The surface covered by this antibody Fv combined an exposed strand, parts of helices and their connecting loops, with many lysines and arginines around a few hydrophobic residues. It belonged to a GIY-YIG nuclease family protein from a Betaproteobacteria bacterium.

Target sequence: MAHLSTRALAARARAAKRWYVYLILCRRGAIYTGIARNVAVRYAQHVAGTGARYTHANPPSCLLVKFACLNQSEASRMEAAIKRLAASDKRKLVDKTGATVRKLLFG

Starting design: VH: QVQLQQPGTELVKPGASVKLSCKASGYTFTFSDMHWVKQRPGQGLEWIGHIDLSDDKTNYNEKFKRMATLTVDKSSSTAYMQLSSLTSEDSAVYYCARISQRQGRKEDYWGQGTSVTVSS VL: EIQMTQTTSSLSASLGDRVTISCRASQDIIDDLNWYQQKPDGTVKLLIYYASKLASGVPSRFSGSGSGTDYSLTISNLEQEDIATYFCQQDLLSGPTFGGGTKLEIK

Backbone model:
Amino acid sequence: MAHLSTRALAARARAAKRWYVYLILCRRGAIYTGIARNVAVRYAQHVAGTGARYTHANPPSCLLVKFACLNQSEASRMEAAIKRLAASDKRKLVDKTGATVRKLLFG
Amino acid sequence: QVQLQQPGTELVKPGASVKLSCKASGYTFTFSDMHWVKQRPGQGLEWIGHIDLSDDKTNYNEKFKRMATLTVDKSSSTAYMQLSSLTSEDSAVYYCARISQRQGRKEDYWGQGTSVTVSS
Amino acid sequence: EIQMTQTTSSLSASLGDRVTISCRASQDIIDDLNWYQQKPDGTVKLLIYYASKLASGVPSRFSGSGSGTDYSLTISNLEQEDIATYFCQQDLLSGPTFGGGTKLEIK
């Protein structure tokens, strides 16, 4: 890490600012959908019971999937679209990629 | 252990059709997309399309839509790609691939490919 | 569609060398970039996903970097088994597209 170029440091800074949409499998099979810049931190908050009212009542079992988003606006649109999916379609998202999830959600 | 088994070779005549198989083992067949990829000799990889193994929904690269048909037989855990009206430009290796992002980790599994030769 | 360009089509290096293979996207792909290895026998394997994340079972001498439109695969301490063709692939939009490949040979 001692010899990172200006380009490498800029790339790391951009990656740290990236928005994600993510899905959590909760106990009894429920699926929670959220957006965050740091999914690992946000997931830890959910595990601790401080992330959301829903995941406090329905503790997480695992992180199912996350998708990088162009910006916060896309993350919000993807979150809303995912929340409209039937539970079985949400579970299929674990096998989707950036292109195929967008195809599924937005045609 | 996920394995995708494809036949090694197919020889077909111009204008004919061929149905390529991809038999899956070692994972839950109902939760993955099966992707198909073309590689002509000495050239790069082209995505053909995919089929959702749980509900049979397909998406195609527009370039291949008129000649490729993706299907699945769940009882045998086998995906199929039918290629029709073949020409010499369709001589290529055809791969199937399963792609997954389970628990935030990307895991891909590729078949060994079927070499299709279109020759009179 | 998003075009992926690998300007170096073949590369020769010695055992133990450090090799860098470049890939450029025609637009920002927000790190949704995979690297694949294709062995001479045709076997295809995922090496790097999401620009920099090491796939399961891949030796740590492989690494990926870059962001935006410019990405690189680096192989340190080159070994005989690394004789292969390396493809970059975007998976953000309009189905995945692949770079033309870089064939690596060992002197």

All structures here were predicted, and each binding outcome was computed from them, never measured. Numbering is sequential along each chain.

At the start, the heavy chain faced the target's K92, D95 and K96 and the strand around L64. The light chain reached the target's R14, R18, A68 to L70, and T97 to A99. Each variant was built on and compared with the template, meaning the best design so far.

## Variant 1: heavy-chain D33 and G104

The first variant carried heavy-chain D33->H/G104->I. The aspartate had packed against target K96 and formed a salt bridge with it, while the glycine had grazed target L63 to V65.

The modelled interaction became much weaker, and no reliable pose emerged. Losing the negative charge or crowding the strand could have been responsible, but the pair did not separate these effects.

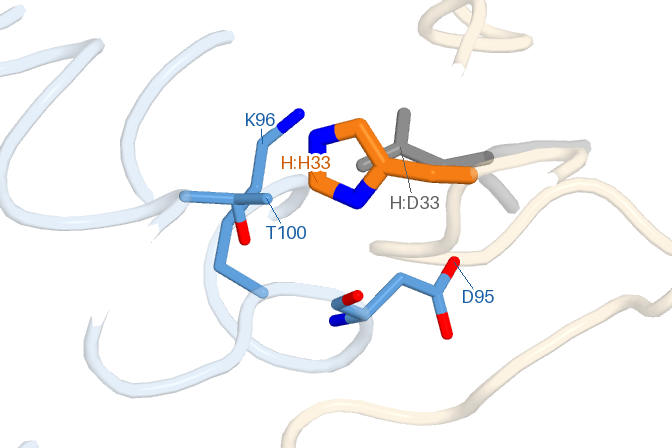
Heavy-chain D33->H, laid onto the template's pose near target D95, K96 and T100, with the old side chain gray, the new one orange and target residues blue. Only one of the repeated predictions is pictured each time, with dashes for its possible hydrogen bonds; a bond that most other predictions lack is treated as absent in the text.

## Variant 2: heavy-chain D33, H35 and S54, light-chain D91

Heavy-chain D33->W/H35->F/S54->R came with light-chain D91->E. On the heavy chain, D33 had paired with target K96, H35 had brushed T100, and S54 had hydrogen-bonded to K92. Light-chain D91 had packed and hydrogen-bonded with target T97 and made backbone bonds to G98 and A99.

Together they weakened the modelled interaction sharply, leaving the binder's placement uncertain. Removing an acid and adding an arginine probably suited the target's lysines poorly, though no single mutation could be blamed.

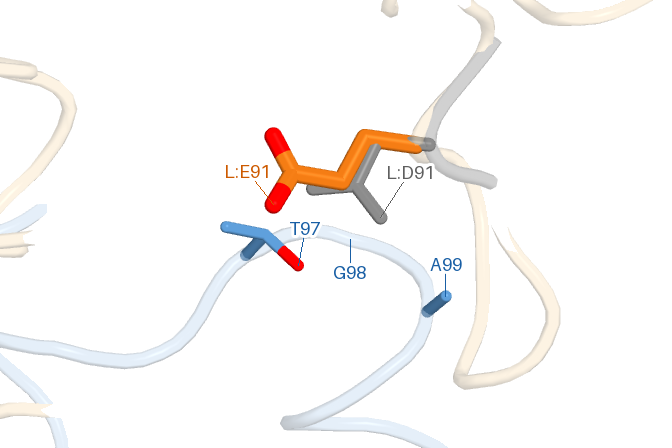
Light-chain D91->E, laid onto the template's pose near target T97, G98 and A99.

## Variant 3: heavy-chain I99

Heavy-chain I99->V shortened a CDR-H3 side chain that had only skimmed target D95 and T97.

The modelled interaction was essentially unchanged, and the template stayed. Valine packed against target T97, suggesting that either branched side chain fitted.

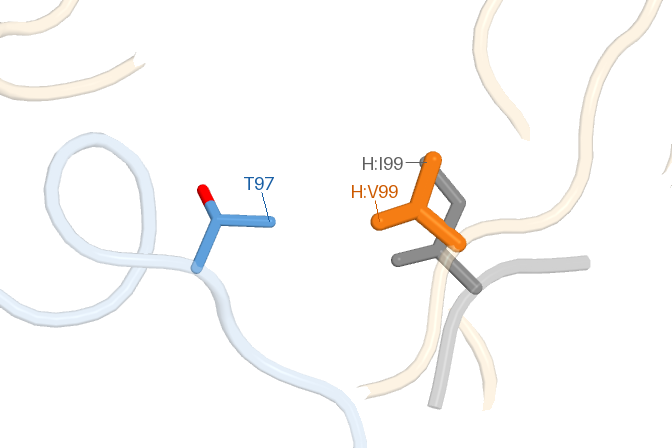
Heavy-chain I99->V beside target T97.

## Variant 4: heavy-chain S100

Heavy-chain S100->D replaced a serine that had hydrogen-bonded to target D95.

This weakened the modelled interaction. The new carboxylate sat close to that of target D95, so repulsion had probably replaced a favorable bond. Even a largely basic surface had a spot unsuited to an acid.

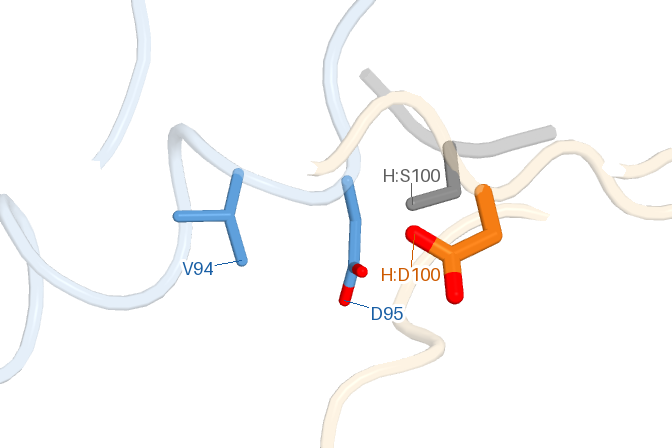
Heavy-chain S100->D beside target V94 and D95.

## Variant 5: heavy-chain Q103, light-chain G95

Heavy-chain Q103->G was combined with light-chain G95->F. The glutamine had made a backbone hydrogen bond with target L64, and the glycine had lightly touched target A99.

The modelled interaction grew stronger, and this variant became the template. Heavy-chain G103 kept the backbone bond, which needed no side chain, and light-chain F95 still only grazed target A99. Heavy-chain Q101 stopped packing on target V65. These contacts explained neither the gain nor which mutation supplied it.

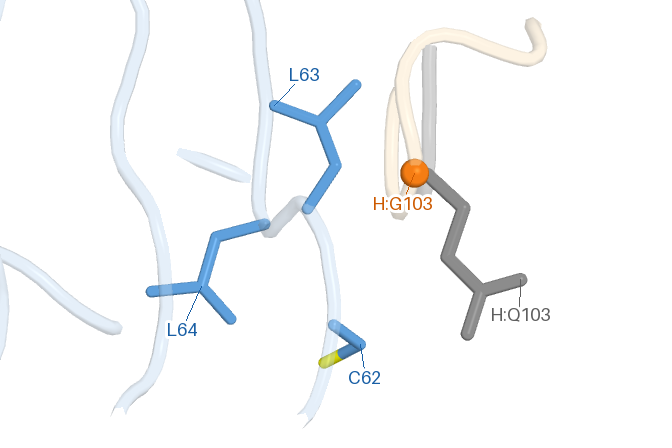
Heavy-chain Q103->G beside target C62, L63 and L64.

## Variant 6: heavy-chain D52, light-chain L92

Next came heavy-chain D52->Y with light-chain L92->I. The aspartate had formed a salt bridge with target K96. The leucine had packed on target L70 and used its backbone to bond with A99 and R102.

A far weaker modelled interaction followed, with no dependable pose. Tyrosine could not replace the charge, and isoleucine's branching near the backbone might have disturbed the light-chain bonds. Either could have contributed.

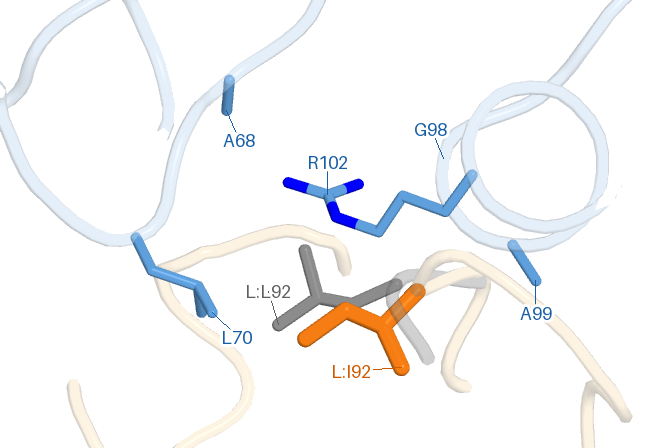
Light-chain L92->I, laid onto the template's pose near target A68, L70, G98, A99 and R102.

## Variant 7: heavy-chain I99

Heavy-chain I99->V was tried on the current template, where the isoleucine packed against target T97.

The modelled interaction held level, so the mutation was not kept. Valine now only brushed target D95 and T97, suggesting that close packing here mattered little.

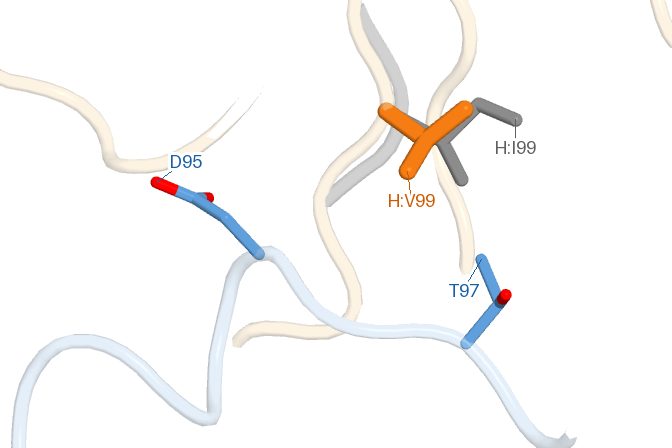
Heavy-chain I99->V beside target D95 and T97.

## Variant 8: light-chain D32

Light-chain D32->S altered a CDR-L1 residue in marginal contact with target G98.

The result was a weaker modelled interaction. Serine made equally faint contact with target A68, and these slight contacts did not account for the loss.

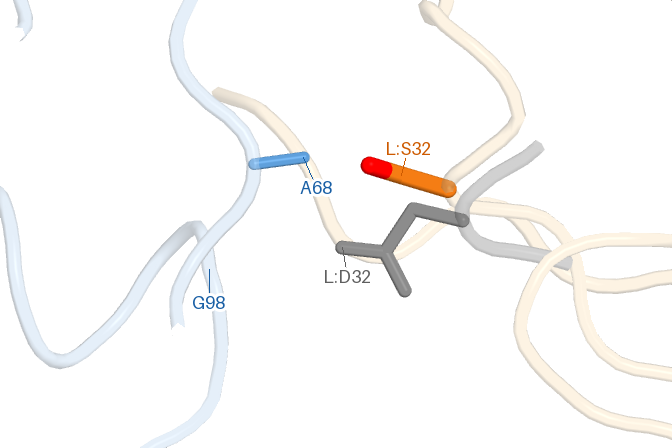
Light-chain D32->S near target A68 and G98.

## Variant 9: light-chain L92

Light-chain L92->Q put a polar side chain in place of the leucine that packed on target L70 and made backbone bonds to A99 and R102.

This single mutation strengthened the modelled interaction and was carried forward. Glutamine kept both backbone bonds but gave up the packing, so a hydrophobic side chain appeared unnecessary.

Elsewhere, light-chain Y50 traded a hydrogen bond to the backbone of target K66 for packing against it, and light-chain R24 approached the like-charged target R7. Heavy-chain D33 and S54 lost packing on target K96 and K92, respectively. No clear reason for the gain emerged.

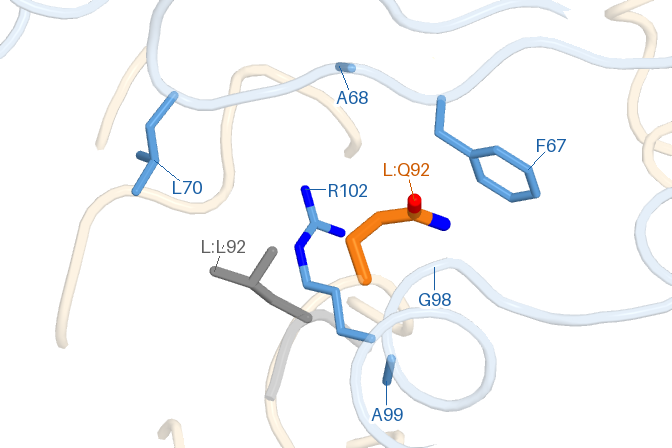
Light-chain L92->Q among target F67, A68, L70, G98, A99 and R102.

## Variant 10: heavy-chain S32

Heavy-chain S32->T added a methyl group to a residue resting against target D95.

It made no real difference to the modelled interaction and was set aside. Threonine packed on the same aspartate, apparently with room to fit but little to gain.

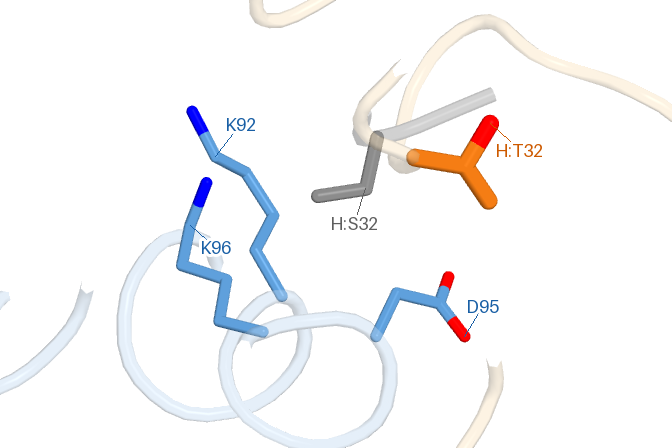
Heavy-chain S32->T near target K92, D95 and K96.

## Variant 11: light-chain L93 and S94

Light-chain L93->W/S94->P changed two neighbors in CDR-L3. The leucine had packed on target R102, and the serine had grazed target A99.

The modelled interaction ended up much weaker. Tryptophan spread across target R102, K103 and G107, while proline stayed in faint contact with A99. However, light-chain D91 and Q92 lost their backbone bonds to target G98 and A99, respectively. The bulky ring, the rigid proline or both had probably displaced the loop, at a cost that new hydrogen bonds to target T97 and K66 did not offset.

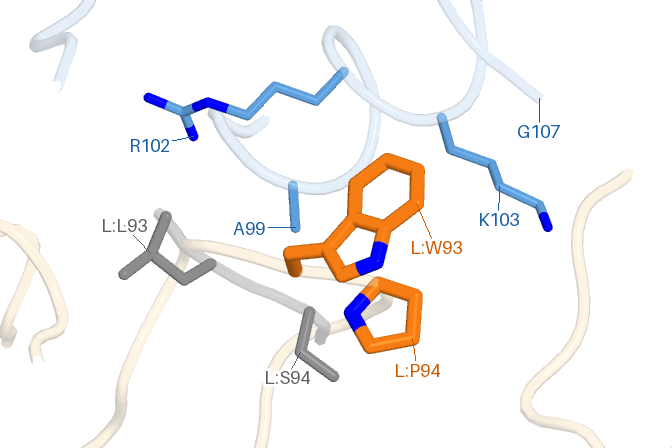
Light-chain L93->W/S94->P beside target A99, R102, K103 and G107.

## Variant 12: heavy-chain R102, light-chain D28, S94 and F95

Heavy-chain R102->S accompanied light-chain D28->Y/S94->R/F95->D. The arginine had packed on target V94. Light-chain D28 had skimmed target R14 and L70, and light-chain S94 and F95 had brushed A99.

Overall, the modelled interaction weakened. Heavy-chain S102 still packed on target V94. On the light chain, Y28 packed on target R14 and L70, D95 formed a salt bridge with target K103, and R94 lay near that same lysine. Heavy-chain D55 moved close to the like-charged target D89, and packing on target T97 and K66 disappeared. Those costs may have outweighed the new contacts, but no mutation was isolated.

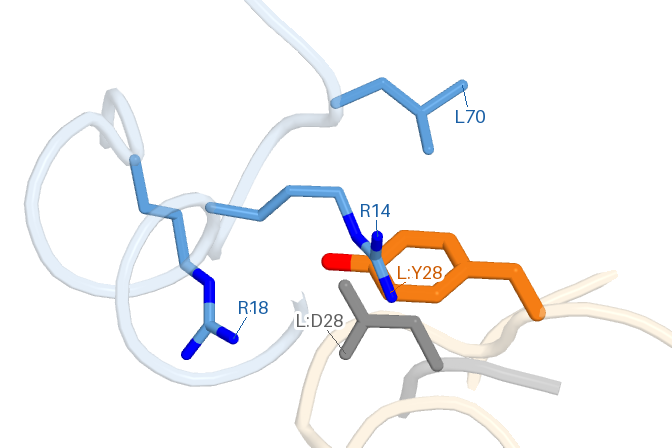
Light-chain D28->Y beside target R14, R18 and L70.

## Variant 13: heavy-chain D33

Heavy-chain D33->S changed only the aspartate that formed a salt bridge with target K96.

The modelled interaction was far weaker for it. Serine still hydrogen-bonded to target K96, and heavy-chain D55 came near the like-charged target D89. A neutral bond seemed a poor substitute for the charge pair, a reading consistent with the histidine and tryptophan variants.

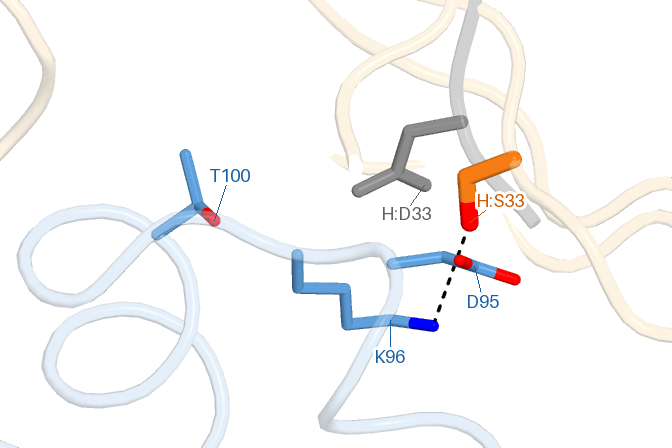
Heavy-chain D33->S near target D95, K96 and T100.

## Variant 14: heavy-chain D33, I99 and G104, light-chain D31

Heavy-chain D33->V/I99->D/G104->Y was joined by light-chain D31->M. On the heavy chain, D33 had paired with target K96, I99 had packed on T97, and G104 had grazed L63 to K66. Light-chain D31 had packed and formed a salt bridge with target R18.

The binder adopted a different pose with a much weaker modelled interaction. Heavy-chain V33 and D99 just reached target S88, the latter also R91, while heavy-chain Y104 packed on target L64 and V94. Light-chain M31 had no lasting contact. Removing two salt bridges plausibly unseated the binder, though the added bulk by the strand could also have contributed.

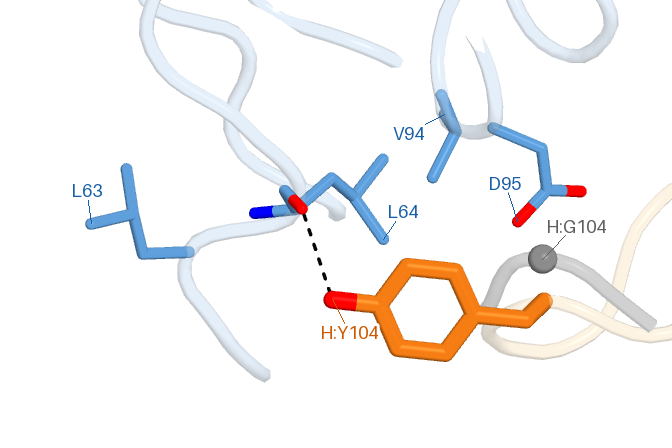
Heavy-chain G104->Y near target L63, L64, V94 and D95, with the old binder laid onto the new pose.

## Variant 15: heavy-chain R102

Heavy-chain R102->F exchanged the arginine lying against target V94 for an aromatic residue.

The modelled interaction came out about the same, leaving the template in place. Phenylalanine packed on target C62 and L64 instead. Heavy-chain S32 lost its packing on target D95, and light-chain D70 its salt bridge with target R7, so gains and losses may have balanced.

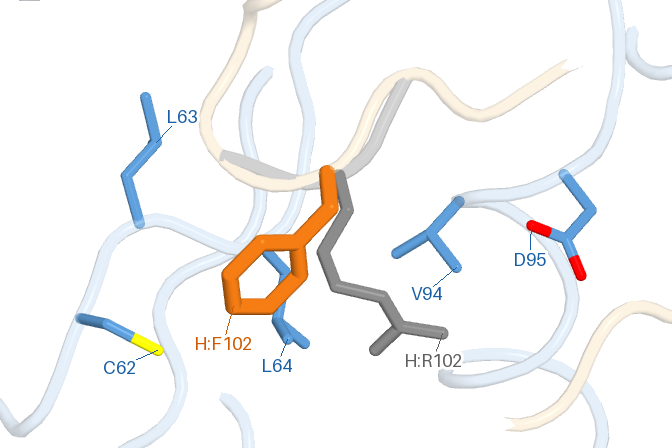
Heavy-chain R102->F among target C62, L63, L64, V94 and D95.

## Variant 16: heavy-chain I99 and D108, light-chain D32 and Y50

Heavy-chain I99->V/D108->S was paired with light-chain D32->S/Y50->F. The isoleucine had packed on target T97 and the tyrosine on target K66. Neither aspartate had held a steady contact.

This combination made the modelled interaction stronger and became the template. Heavy-chain V99 brushed target D95 and T97, and the other three new residues had no persistent contact. Light-chain Q92 gained packing and a hydrogen bond at target G98, and light-chain R24 moved away from target R7. Heavy-chain D52 lost a salt bridge to target K92, and heavy-chain Q101 a bond to the backbone of K96.

The benefit was probably indirect and could not be assigned to one mutation. Tried alone on earlier templates, heavy-chain I99->V had been neutral and light-chain D32->S unfavorable.

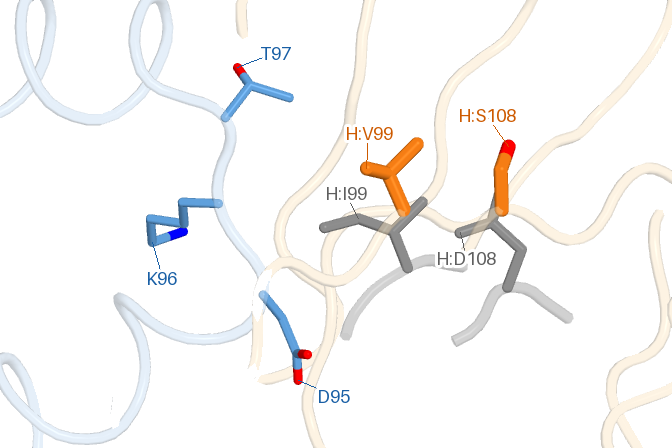
Heavy-chain I99->V/D108->S with target D95, K96 and T97.

## The resulting design

Variant 16 was the best overall, with a confidently predicted interface and a modelled interaction far stronger than at the start. It carried heavy-chain I99->V/Q103->G/D108->S and light-chain D32->S/Y50->F/L92->Q/G95->F.

Final design: VH: QVQLQQPGTELVKPGASVKLSCKASGYTFTFSDMHWVKQRPGQGLEWIGHIDLSDDKTNYNEKFKRMATLTVDKSSSTAYMQLSSLTSEDSAVYYCARVSQRGGRKESYWGQGTSVTVSS VL: EIQMTQTTSSLSASLGDRVTISCRASQDIIDSLNWYQQKPDGTVKLLIYFASKLASGVPSRFSGSGSGTDYSLTISNLEQEDIATYFCQQDQLSFPTFGGGTKLEIK

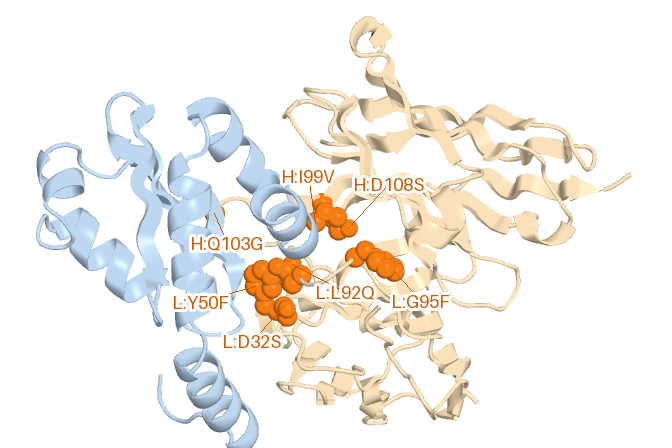
The final complex, with the target pale blue, the binder pale orange and side chains differing from the start as orange spheres.

## What the predictions favored

The predictions favored acids facing the target's basic residues: heavy-chain D33 and D52 at K96, heavy-chain D55 at K92, and light-chain D28 and D31 at R18. The evidence was firmest for heavy-chain D33, the only one of these mutated alone. Opposite target D95, they preferred the neutral hydrogen-bonding serine at heavy-chain 100 to an acid.

Backbone bonds carried much of the remaining interface, linking heavy-chain 101 to 103 with target V94 and L64, and light-chain 91 and 92 with target T97, A99 and R102. Glycine sufficed at heavy-chain 103, glutamine outperformed leucine at light-chain 92, and heavy-chain 102 accepted arginine or phenylalanine. Light-chain I30 and L93 supplied aliphatic packing around target L70.

The changes to avoid, by these predictions, were removing the charge at heavy-chain 33 and placing an acid at heavy-chain 100. Bulk at heavy-chain 104 and a bulky, rigid pair at light-chain 93 and 94 also fared badly, though these residues were tested only in combination.